The starting design is an antibody Fv set against a carboxypeptidase regulatory-like domain-containing protein from a Planctomycetales bacterium.

Target: MKSLHLMLPLSFCALLALGCGPSGPKTYTASGAVTFDGQPVESGEIIFRAADGAAASWEGKIEGGKYSLQATAGAKRVEITARRQTASPAAADSGEPAIQFESYIPEQYNEKSTLTAEVSADGDNVFDFNLTP

Starting design: VH: QVQLQESGAEVMKPGASVKISCKATGYSINRHWMEWVKQRPGHGLEWIGEIRPAFDSTYYNEKFKGKATFTADTSSNTAYMQLSSLTSEDSAVYYCARDYGGLDYWGQGTTLTVSS VL: DIELTQSPATLSVTPGDSVSLSCRASQSISKGLHWYQQKSHESPRLLIKYASTLESGIPSRFSGSGSGTDFTLSINSVETEDFGMYFCQQDKVLPTTFGGGTKLEIK

Here is the predicted structure of the unmutated complex.
């Protein structure tokens, strides 16, 4: 039946995701909380890199101490960076208010990171990172 | 292998604008901050600012606010810096550089000469 | 802005000598200090990151030390390829800043 054939491909596409989804490797949502010295990282960046030396990476913003990103399954090396506003000592000496930004996440959590996440097709993929000075 | 290729030397008149390109190969510009640095003889190296294309985030040295504007085109893997209202003070070599625990890769430099 | 003061301005040495270059920050930057080499008509080249970590591909005769405000780049047994300019850079606080440089030249 031609009308059933048309309904079947659309319904099967929605149910089976065949021919309706994007080409490429399947991704999964990874999410969680990020703290530094017990405080939420209010604004920052988190990167999941393939742990096997491949160049693939997946990025998310940290907002209000939380992040969400899409990544393929497998082991990931995780990098976290953030800046915060500070008062400039030199501007304070001049008597004028000034705002500077400083990087405050130690290199052991970014350039030299050993943080990991194992992204699973079967899990909820919640990974919290509680960073220390 | 990572490489940053900048656009060619420019000779400009005062008051003009110029756009310098920095094409990356060997990595995605979304993965790192891209830095812009000015070098004049006798004035050393000055940081102009940076862009993180993945988040469309920019930071400018206060000295260059209103002078420099950063953009990026992730489809061509190219970062851009526009310099406006050129003066002789803008004559310099301009570098793009990738930030990954220091500036680990640099463009070859773009020489800008501003003369009347 | 954090000022980085490099000294001396110029070092004149013979190949085989060992040298130390100083970089002093106007306030503490912890280990947020990087070292670069720039040869005539070339772009800067990263040598040392985070005060003491040798960049991949840089000869082991280069080393860095320091934390806080006082930092040193050391070159054991200078080779002819080492002559040029050396800059320190801090990236702990924006705006990131560079030292004025030390010229390493042949005696």
């Amino acid at each position: 039946m031609k009308s059933l054939h048309l309904m079947l491909p659309l319904s099967f596409c929605a149910l089976l995701a065949l021919g309706c989804g994007p080409s490429g490797p399947k991704t999964y949502t990874a999410s969680g909380a990020v703290t530094f010295d017990g405080q939420p990282v209010e604004s920052g960046e988190i990167i999941f890199r393939a742990a096997d030396g491949a160049a693939a990476s997946w990025e998310g913003k940290i907002e209000g101490g939380k992040y969400s990103l899409q990544a393929t399954a497998g082991a990931k090396r995780v990098e976290i960076t953030a800046r915060r506003q500070t008062a400039s000592p030199a501007a304070a000496d001049s008597g004028e208010p000034a705002i500077q930004f400083e990087s405050y996440i130690p290199e052991q959590y970014n350039e030299k990171s050993t943080l990991t996440a194992e992204v699973s097709a079967d899990g909820d993929n919640v990974f919290d990172f509680n960073l220390t000075p | 292998q990572v490489q940053l290729q900048e656009s060619g030397a420019e000779v400009m008149k005062p008051g003009a604008s110029v756009k310098i390109s920095c094409k990356a190969t060997g990595y995605s510009i979304n993965r790192h901050w891209m830095e812009w640095v000015k070098q004049r003889p006798g004035h050393g190296l000055e940081w102009i600012g940076e862009i993180r294309p993945a988040f469309d985030s920019t930071y400018y040295n206060e000295k260059f606010k209103g002078k420099a504007t950063f953009t990026a085109d992730t489809s061509s893997n190219t970062a851009y810096m526009q310099l406006s209202s050129l003066t002789s003070e803008d004559s310099a070599v301009y570098y793009c550089a990738r930030d990954y625990g220091g500036l680990d890769y640099w463009g070859q430099g773009t020489t800008l000469t501003v003369s009347s | 802005d954090i000022e980085l003061t490099q000294s001396p301005a110029t070092l004149s040495v013979t190949p085989g000598d060992s040298v130390s270059l100083s970089c002093r920050a106007s306030q503490s930057i912890s280990k947020g200090l990087h070292w670069y080499q720039q040869k005539s008509h070339e772009s800067p080249r990263l040598l040392i990151k985070y005060a003491s970590t040798l960049e991949s591909g840089i000869p082991s005769r280069f080393s860095g030390s320091g934390s806080g405000t006082d930092f040193t780049l050391s070159i054991n047994s200078v080779e002819t390829e080492d002559f040029g300019m050396y800059f320190c850079q801090q990236d702990k606080v924006l705006p990131t800043t560079f030292g004025g440089g030390t010229k390493l030249e042949i005696k």

All structures and outcomes here are a model's predictions, plausible but untested by experiment. Binder residues are marked HC (heavy chain) or LC (light chain) and numbered sequentially along each chain; unmarked residues are the target's.

The Fv sits across a highly charged face made mostly of strands. HC Glu50, HC Arg52 and LC Lys49 form salt bridges with Arg83, Glu45 and Glu111 respectively, while CDR-L3 runs alongside the target from Gln100 to Ser103. The best design so far serves as the template for each variant.

## Variant 1

The replacements are HC Gly101→Lys, LC Lys92→Glu and LC Leu94→Asn. The glycine grazes Glu111, the lysine hydrogen-bonds to Ser103, and the leucine rests on Arg83 and Phe101, pairing backbones with the latter.

The variant scores far below the template and has no reliable pose. Losing the leucine's nonpolar surface may contribute, but the effects cannot be separated.

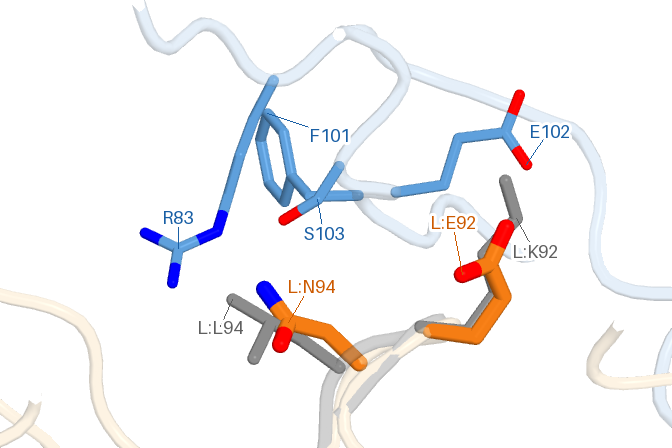
LC Leu94→Asn and LC Lys92→Glu are overlaid on the template's pose near Arg83, Phe101 and Ser103, with old side chains gray, new ones orange and target residues blue. Only one of the repeated predictions is pictured each time, with dashes for its possible hydrogen bonds; the text follows the consensus of the predictions, so the two can differ.

## Variant 2

This one combines HC Tyr59→Pro, HC Tyr100→Phe and LC Pro95→Ile. HC Tyr59 lies against Phe101, HC Tyr100 hydrogen-bonds to Arg77 and Glu79 and touches Glu111, and LC Pro95 has no consistent contact.

Predicted binding is much weaker, and the model cannot place the Fv with confidence. Phenylalanine lacks tyrosine's hydrogen-bonding hydroxyl, and adding or removing prolines may distort the backbone.

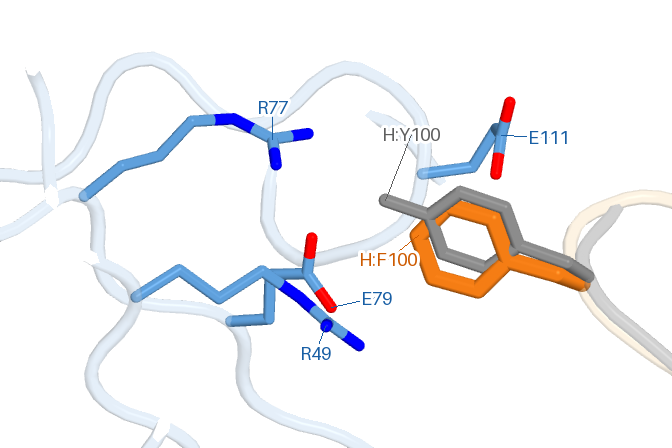
HC Tyr100→Phe is overlaid on the template's pose near Arg77, Glu79 and Glu111.

## Variant 3

HC Glu50→Ser changes the salt-bridge partner of Arg83, and HC Tyr100→Ile changes the hydrogen-bond partner of Arg77 and Glu79.

The pair is predicted to be strongly deleterious. No clear pose emerges, plausibly because two polar anchors disappear together.

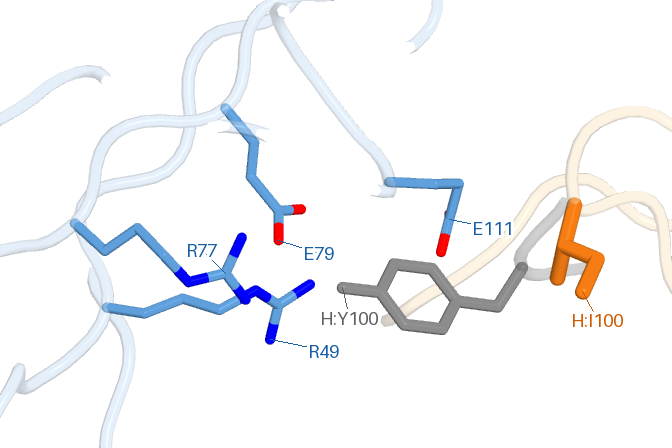
HC Tyr100→Ile is shown with Arg77, Glu79 and Glu111.

## Variant 4

Here HC Arg31→Leu comes with HC Asp56→Gly. The arginine hydrogen-bonds to Ser57 and the backbone of Ala55, while the aspartate has no stable contact.

This scores far above the starting design and becomes the template. HC Leu31 settles against Ile47 and Ser57, and HC His32 gains a hydrogen bond to Arg49, although LC Tyr50 loses contact with Glu111. Leucine probably suits the nonpolar Ile47 and removes a positive charge near Arg49. The glycine could also help through loop shape, so neither gets sole credit.

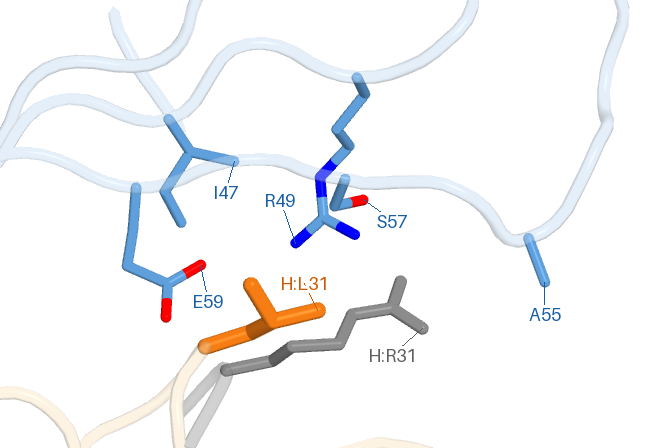
HC Arg31→Leu is shown with Ile47, Arg49, Ala55 and Ser57.

## Variant 5

The changes are HC Phe55→Tyr, HC Tyr100→Phe and LC Val93→Ile. HC Phe55 covers Glu45, Glu59, Gly60 and Lys61, HC Tyr100 bonds to Glu79, and LC Val93 touches Gln100.

By the model, the variant is far less likely to bind, and its placement is uncertain. Removing the hydroxyl that meets Glu79 is a reasonable suspect, though the one added at HC 55 might also fit poorly.

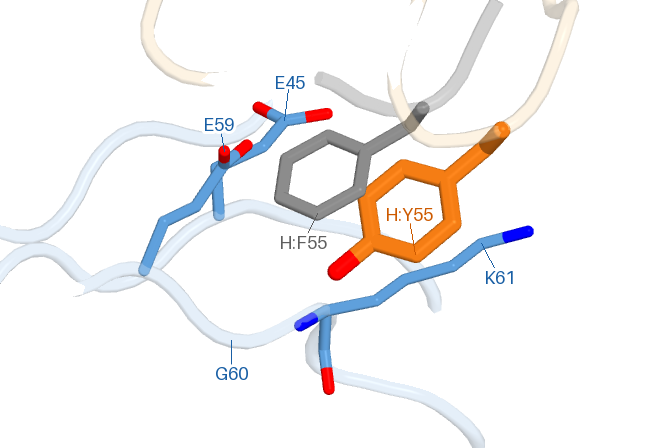
HC Phe55→Tyr is shown with Glu45, Glu59, Gly60 and Lys61.

## Variant 6

HC Tyr100→Phe and HC Gly101→Lys alter CDR-H3 where it meets Glu79 and Glu111. LC Thr53→Ser changes a hydrogen-bond partner of Lys112.

The result falls far below the template. HC Phe100 now leans on Arg49, while HC Lys101 bridges to Glu79 and touches Glu111 but sits near the like-charged Arg77. HC Trp33 gains a hydrogen bond to Glu45 and HC Arg52 a bridge to Glu59, yet the contacts of HC Leu31 and HC His32 vanish. The new bonds apparently do not repay the repulsion and rearrangement.

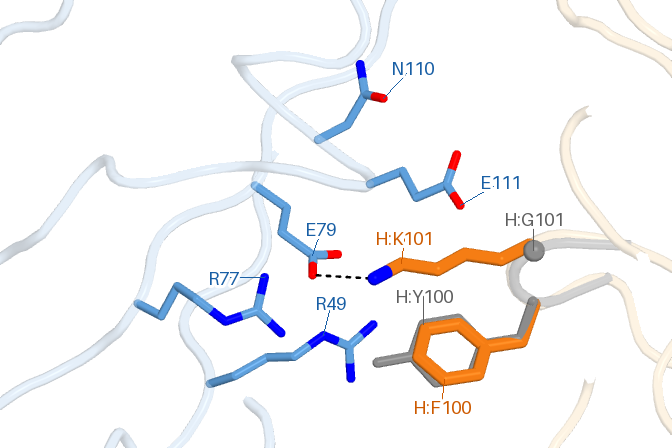
HC Tyr100→Phe and HC Gly101→Lys appear near Arg49, Arg77, Glu79 and Glu111, with the template overlaid on the variant's pose.

## Variant 7

This set is LC Tyr50→Phe, LC Asp91→Leu and LC Leu94→Pro. The tyrosine contacts Glu107, the aspartate brushes Ser103, and the leucine holds Arg83 and Phe101.

Predicted binding is far weaker, with no dependable pose. Proline has no amide hydrogen and restricts the backbone, so it may break the pairing with Phe101.

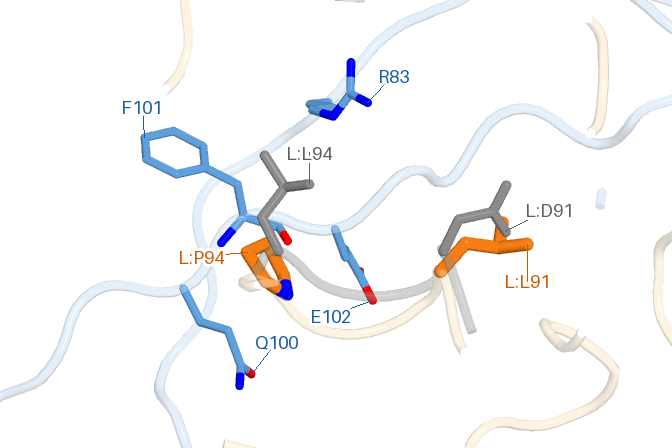
LC Leu94→Pro and LC Asp91→Leu are overlaid on the template's pose near Arg83 and Phe101.

## Variant 8

LC Lys92→Leu is made alone. The lysine pairs backbones with Ser103 and makes a further hydrogen bond to that residue's main chain.

The replacement is predicted to be highly deleterious and leaves the pose unresolved. Leucine could in principle keep the backbone pairing, so the lysine side chain seems to matter, perhaps through hydrogen bonding or its charge near Glu102.

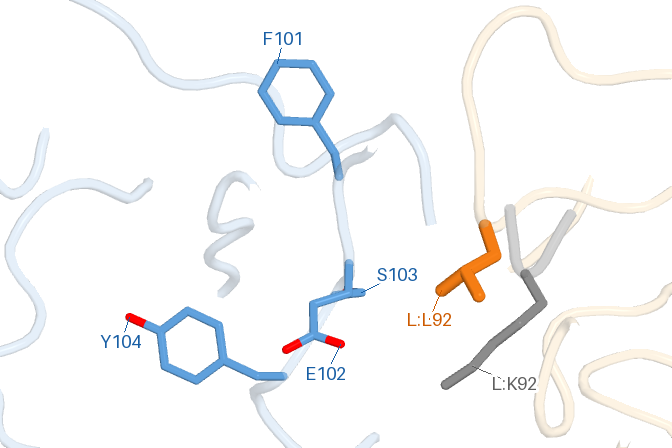
LC Lys92→Leu is shown with Phe101, Glu102 and Ser103.

## Variant 9

HC Tyr59→Ala accompanies HC Tyr100→Ile. In this template the first tyrosine lies on Arg83 and Phe101, and the second on Glu79 and Glu111.

The variant scores far lower, without a settled pose. Smaller aliphatic side chains probably leave gaps where the rings sit, and isoleucine cannot hydrogen-bond to Glu79.

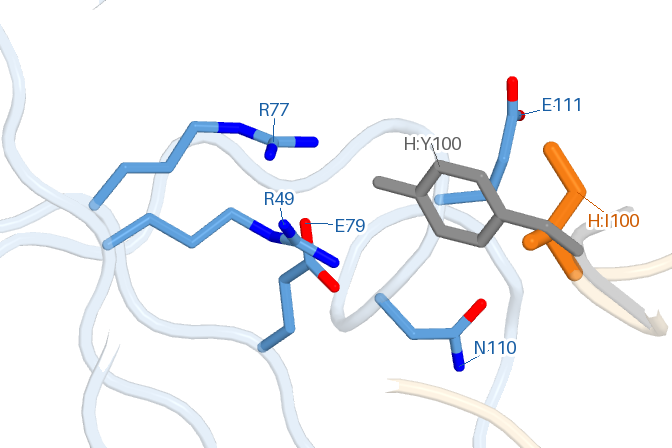
HC Tyr100→Ile is overlaid on the template's pose near Arg77, Glu79 and Glu111.

## Variant 10

HC Ser57→Tyr and HC Gly101→Ser replace residues that only skim Lys61 and Glu111, respectively.

The model finds binding much less likely and offers no trustworthy pose. Such light contacts do not explain the loss, though either site may lack room for a larger residue.

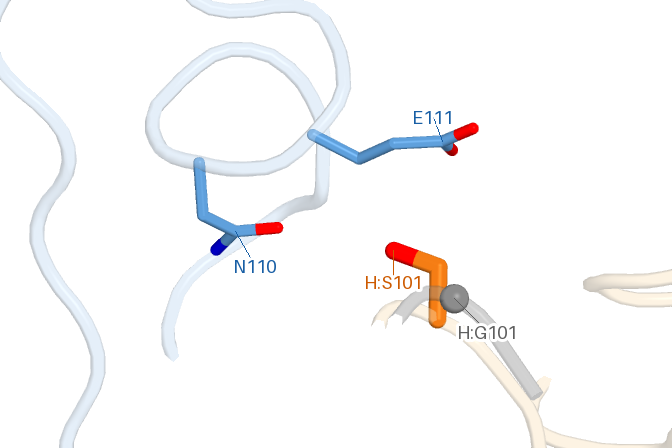
HC Gly101→Ser is shown with Asn110 and Glu111.

## Variant 11

LC Tyr50→Phe changes the ring against Glu107, and LC Leu94→Phe changes the side chain against Arg83 and Phe101.

Predicted binding drops sharply, and no firm placement is found. Phenylalanine may be too bulky for the leucine's niche, or the tyrosine's hydroxyl may matter beside Glu107.

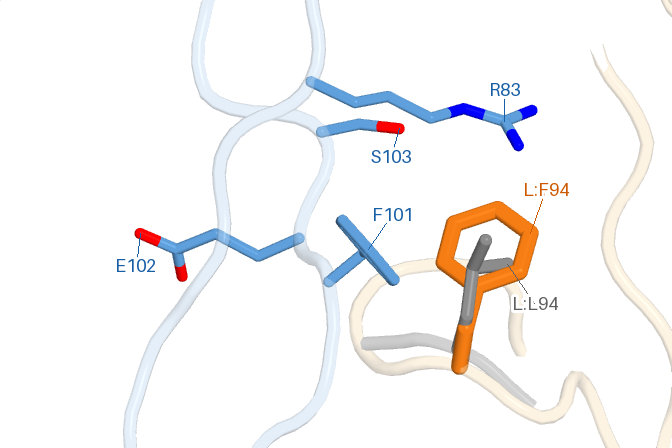
LC Leu94→Phe is shown with Arg83 and Phe101.

## Variant 12

The replacements are HC Leu31→Asn and HC Tyr59→Thr. The leucine touches Ile47 and Ser57, and the tyrosine touches Arg83 and Phe101.

Together they score far below the template, with the pose in doubt. Both trade a good packing surface for a small polar group, which likely suits Ile47 and Phe101 poorly.

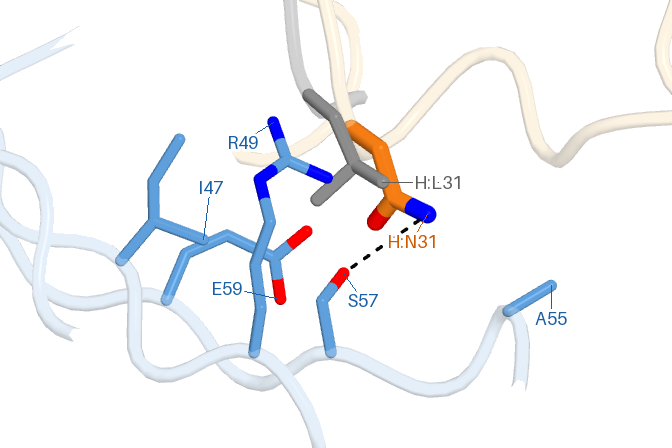
HC Leu31→Asn is shown with Ile47 and Ser57.

## Variant 13

LC Val93→Ile is now tried by itself. The valine rests against Gln100.

The change is predicted to be beneficial and joins the template. Isoleucine keeps Gln100 and also reaches Glu102, presumably thanks to its extra carbon. This suggests that the loss in variant 5 comes from its heavy-chain replacements.

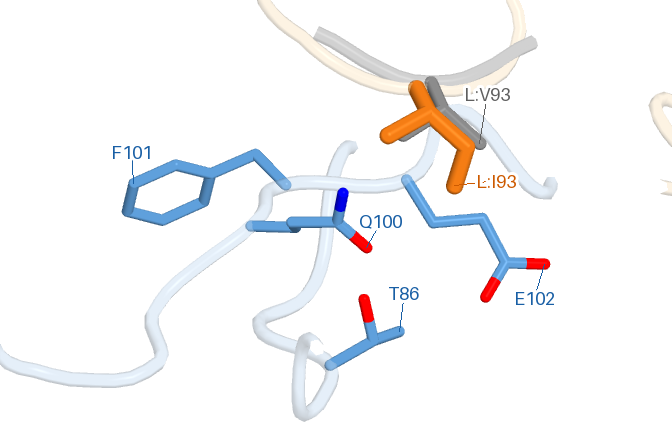
LC Val93→Ile is shown with Gln100 and Glu102.

## Variant 14

LC Lys92→Leu is applied to the updated template. Here the lysine lies against Glu102 and forms a salt bridge with it, besides bonding to Ser103.

Predicted binding is again far weaker, with no convincing pose. Leucine cannot pair with the carboxylate, which supports a need for positive charge here and fits the result with glutamate in variant 1.

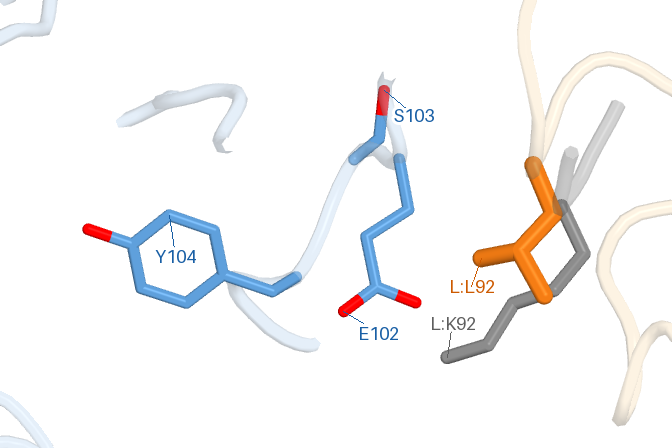
LC Lys92→Leu is shown with Glu102, Ser103 and Tyr104.

## Variant 15

This combines HC Pro53→Ala, LC Thr53→Asp and LC Asp91→Ser. The proline has no persistent contact, the threonine hydrogen-bonds to Lys112, and the aspartate just reaches Ser103.

The variant scores above the template, and all three replacements are kept. LC Asp53 forms a salt bridge with Lys112, which may outweigh its closeness to the like-charged Glu107. The other two add no contacts, though they could act indirectly.

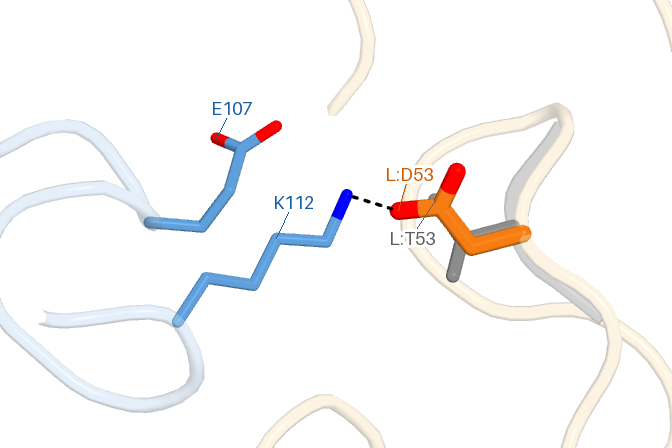
LC Thr53→Asp is shown with Glu107 and Lys112.

## What the target wants

Variant 15 is the best design overall and scores far above the start. It carries HC Arg31→Leu, HC Pro53→Ala, HC Asp56→Gly, LC Thr53→Asp, LC Asp91→Ser and LC Val93→Ile.

Final design: VH: QVQLQESGAEVMKPGASVKISCKATGYSINLHWMEWVKQRPGHGLEWIGEIRAAFGSTYYNEKFKGKATFTADTSSNTAYMQLSSLTSEDSAVYYCARDYGGLDYWGQGTTLTVSS VL: DIELTQSPATLSVTPGDSVSLSCRASQSISKGLHWYQQKSHESPRLLIKYASDLESGIPSRFSGSGSGTDFTLSINSVETEDFGMYFCQQSKILPTTFGGGTKLEIK

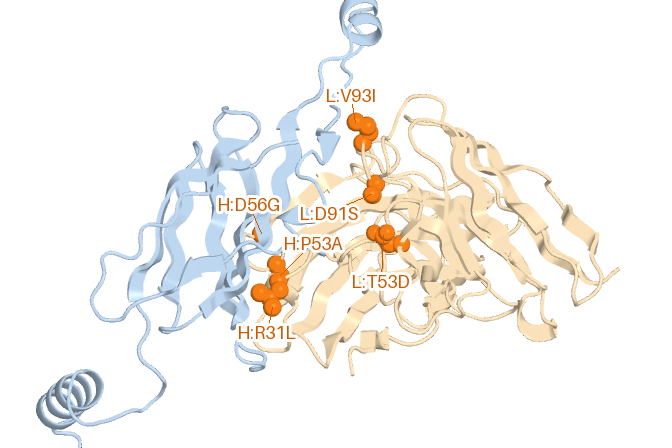
The final complex has the target in pale blue, the binder in pale orange, and side chains that differ from the start as orange spheres.

The predictions favor a CDR-L3 that pairs backbones with Phe101 and Ser103, with positive LC Lys92 beside Glu102 and aliphatic LC Ile93 and LC Leu94 following it. Only LC 92 and LC 93 are tested singly, so the other preferences are less certain.

On the heavy chain, they favor nonpolar HC Leu31 against Ile47, aromatic HC Phe55 over Gly60, aromatic HC Tyr59 on Arg83 and Phe101, and HC Tyr100 offering its hydroxyl to Glu79. Matched charges complete the interface: HC Glu50 with Arg83, HC Arg52 with Glu45, LC Lys49 with Glu111, and LC Asp53 with Lys112.

The model disfavors removing the lysine at LC 92. Every variant that replaces HC Tyr59, HC Tyr100, LC Tyr50 or LC Leu94, or enlarges HC Gly101, also scores far lower, so those changes are best avoided.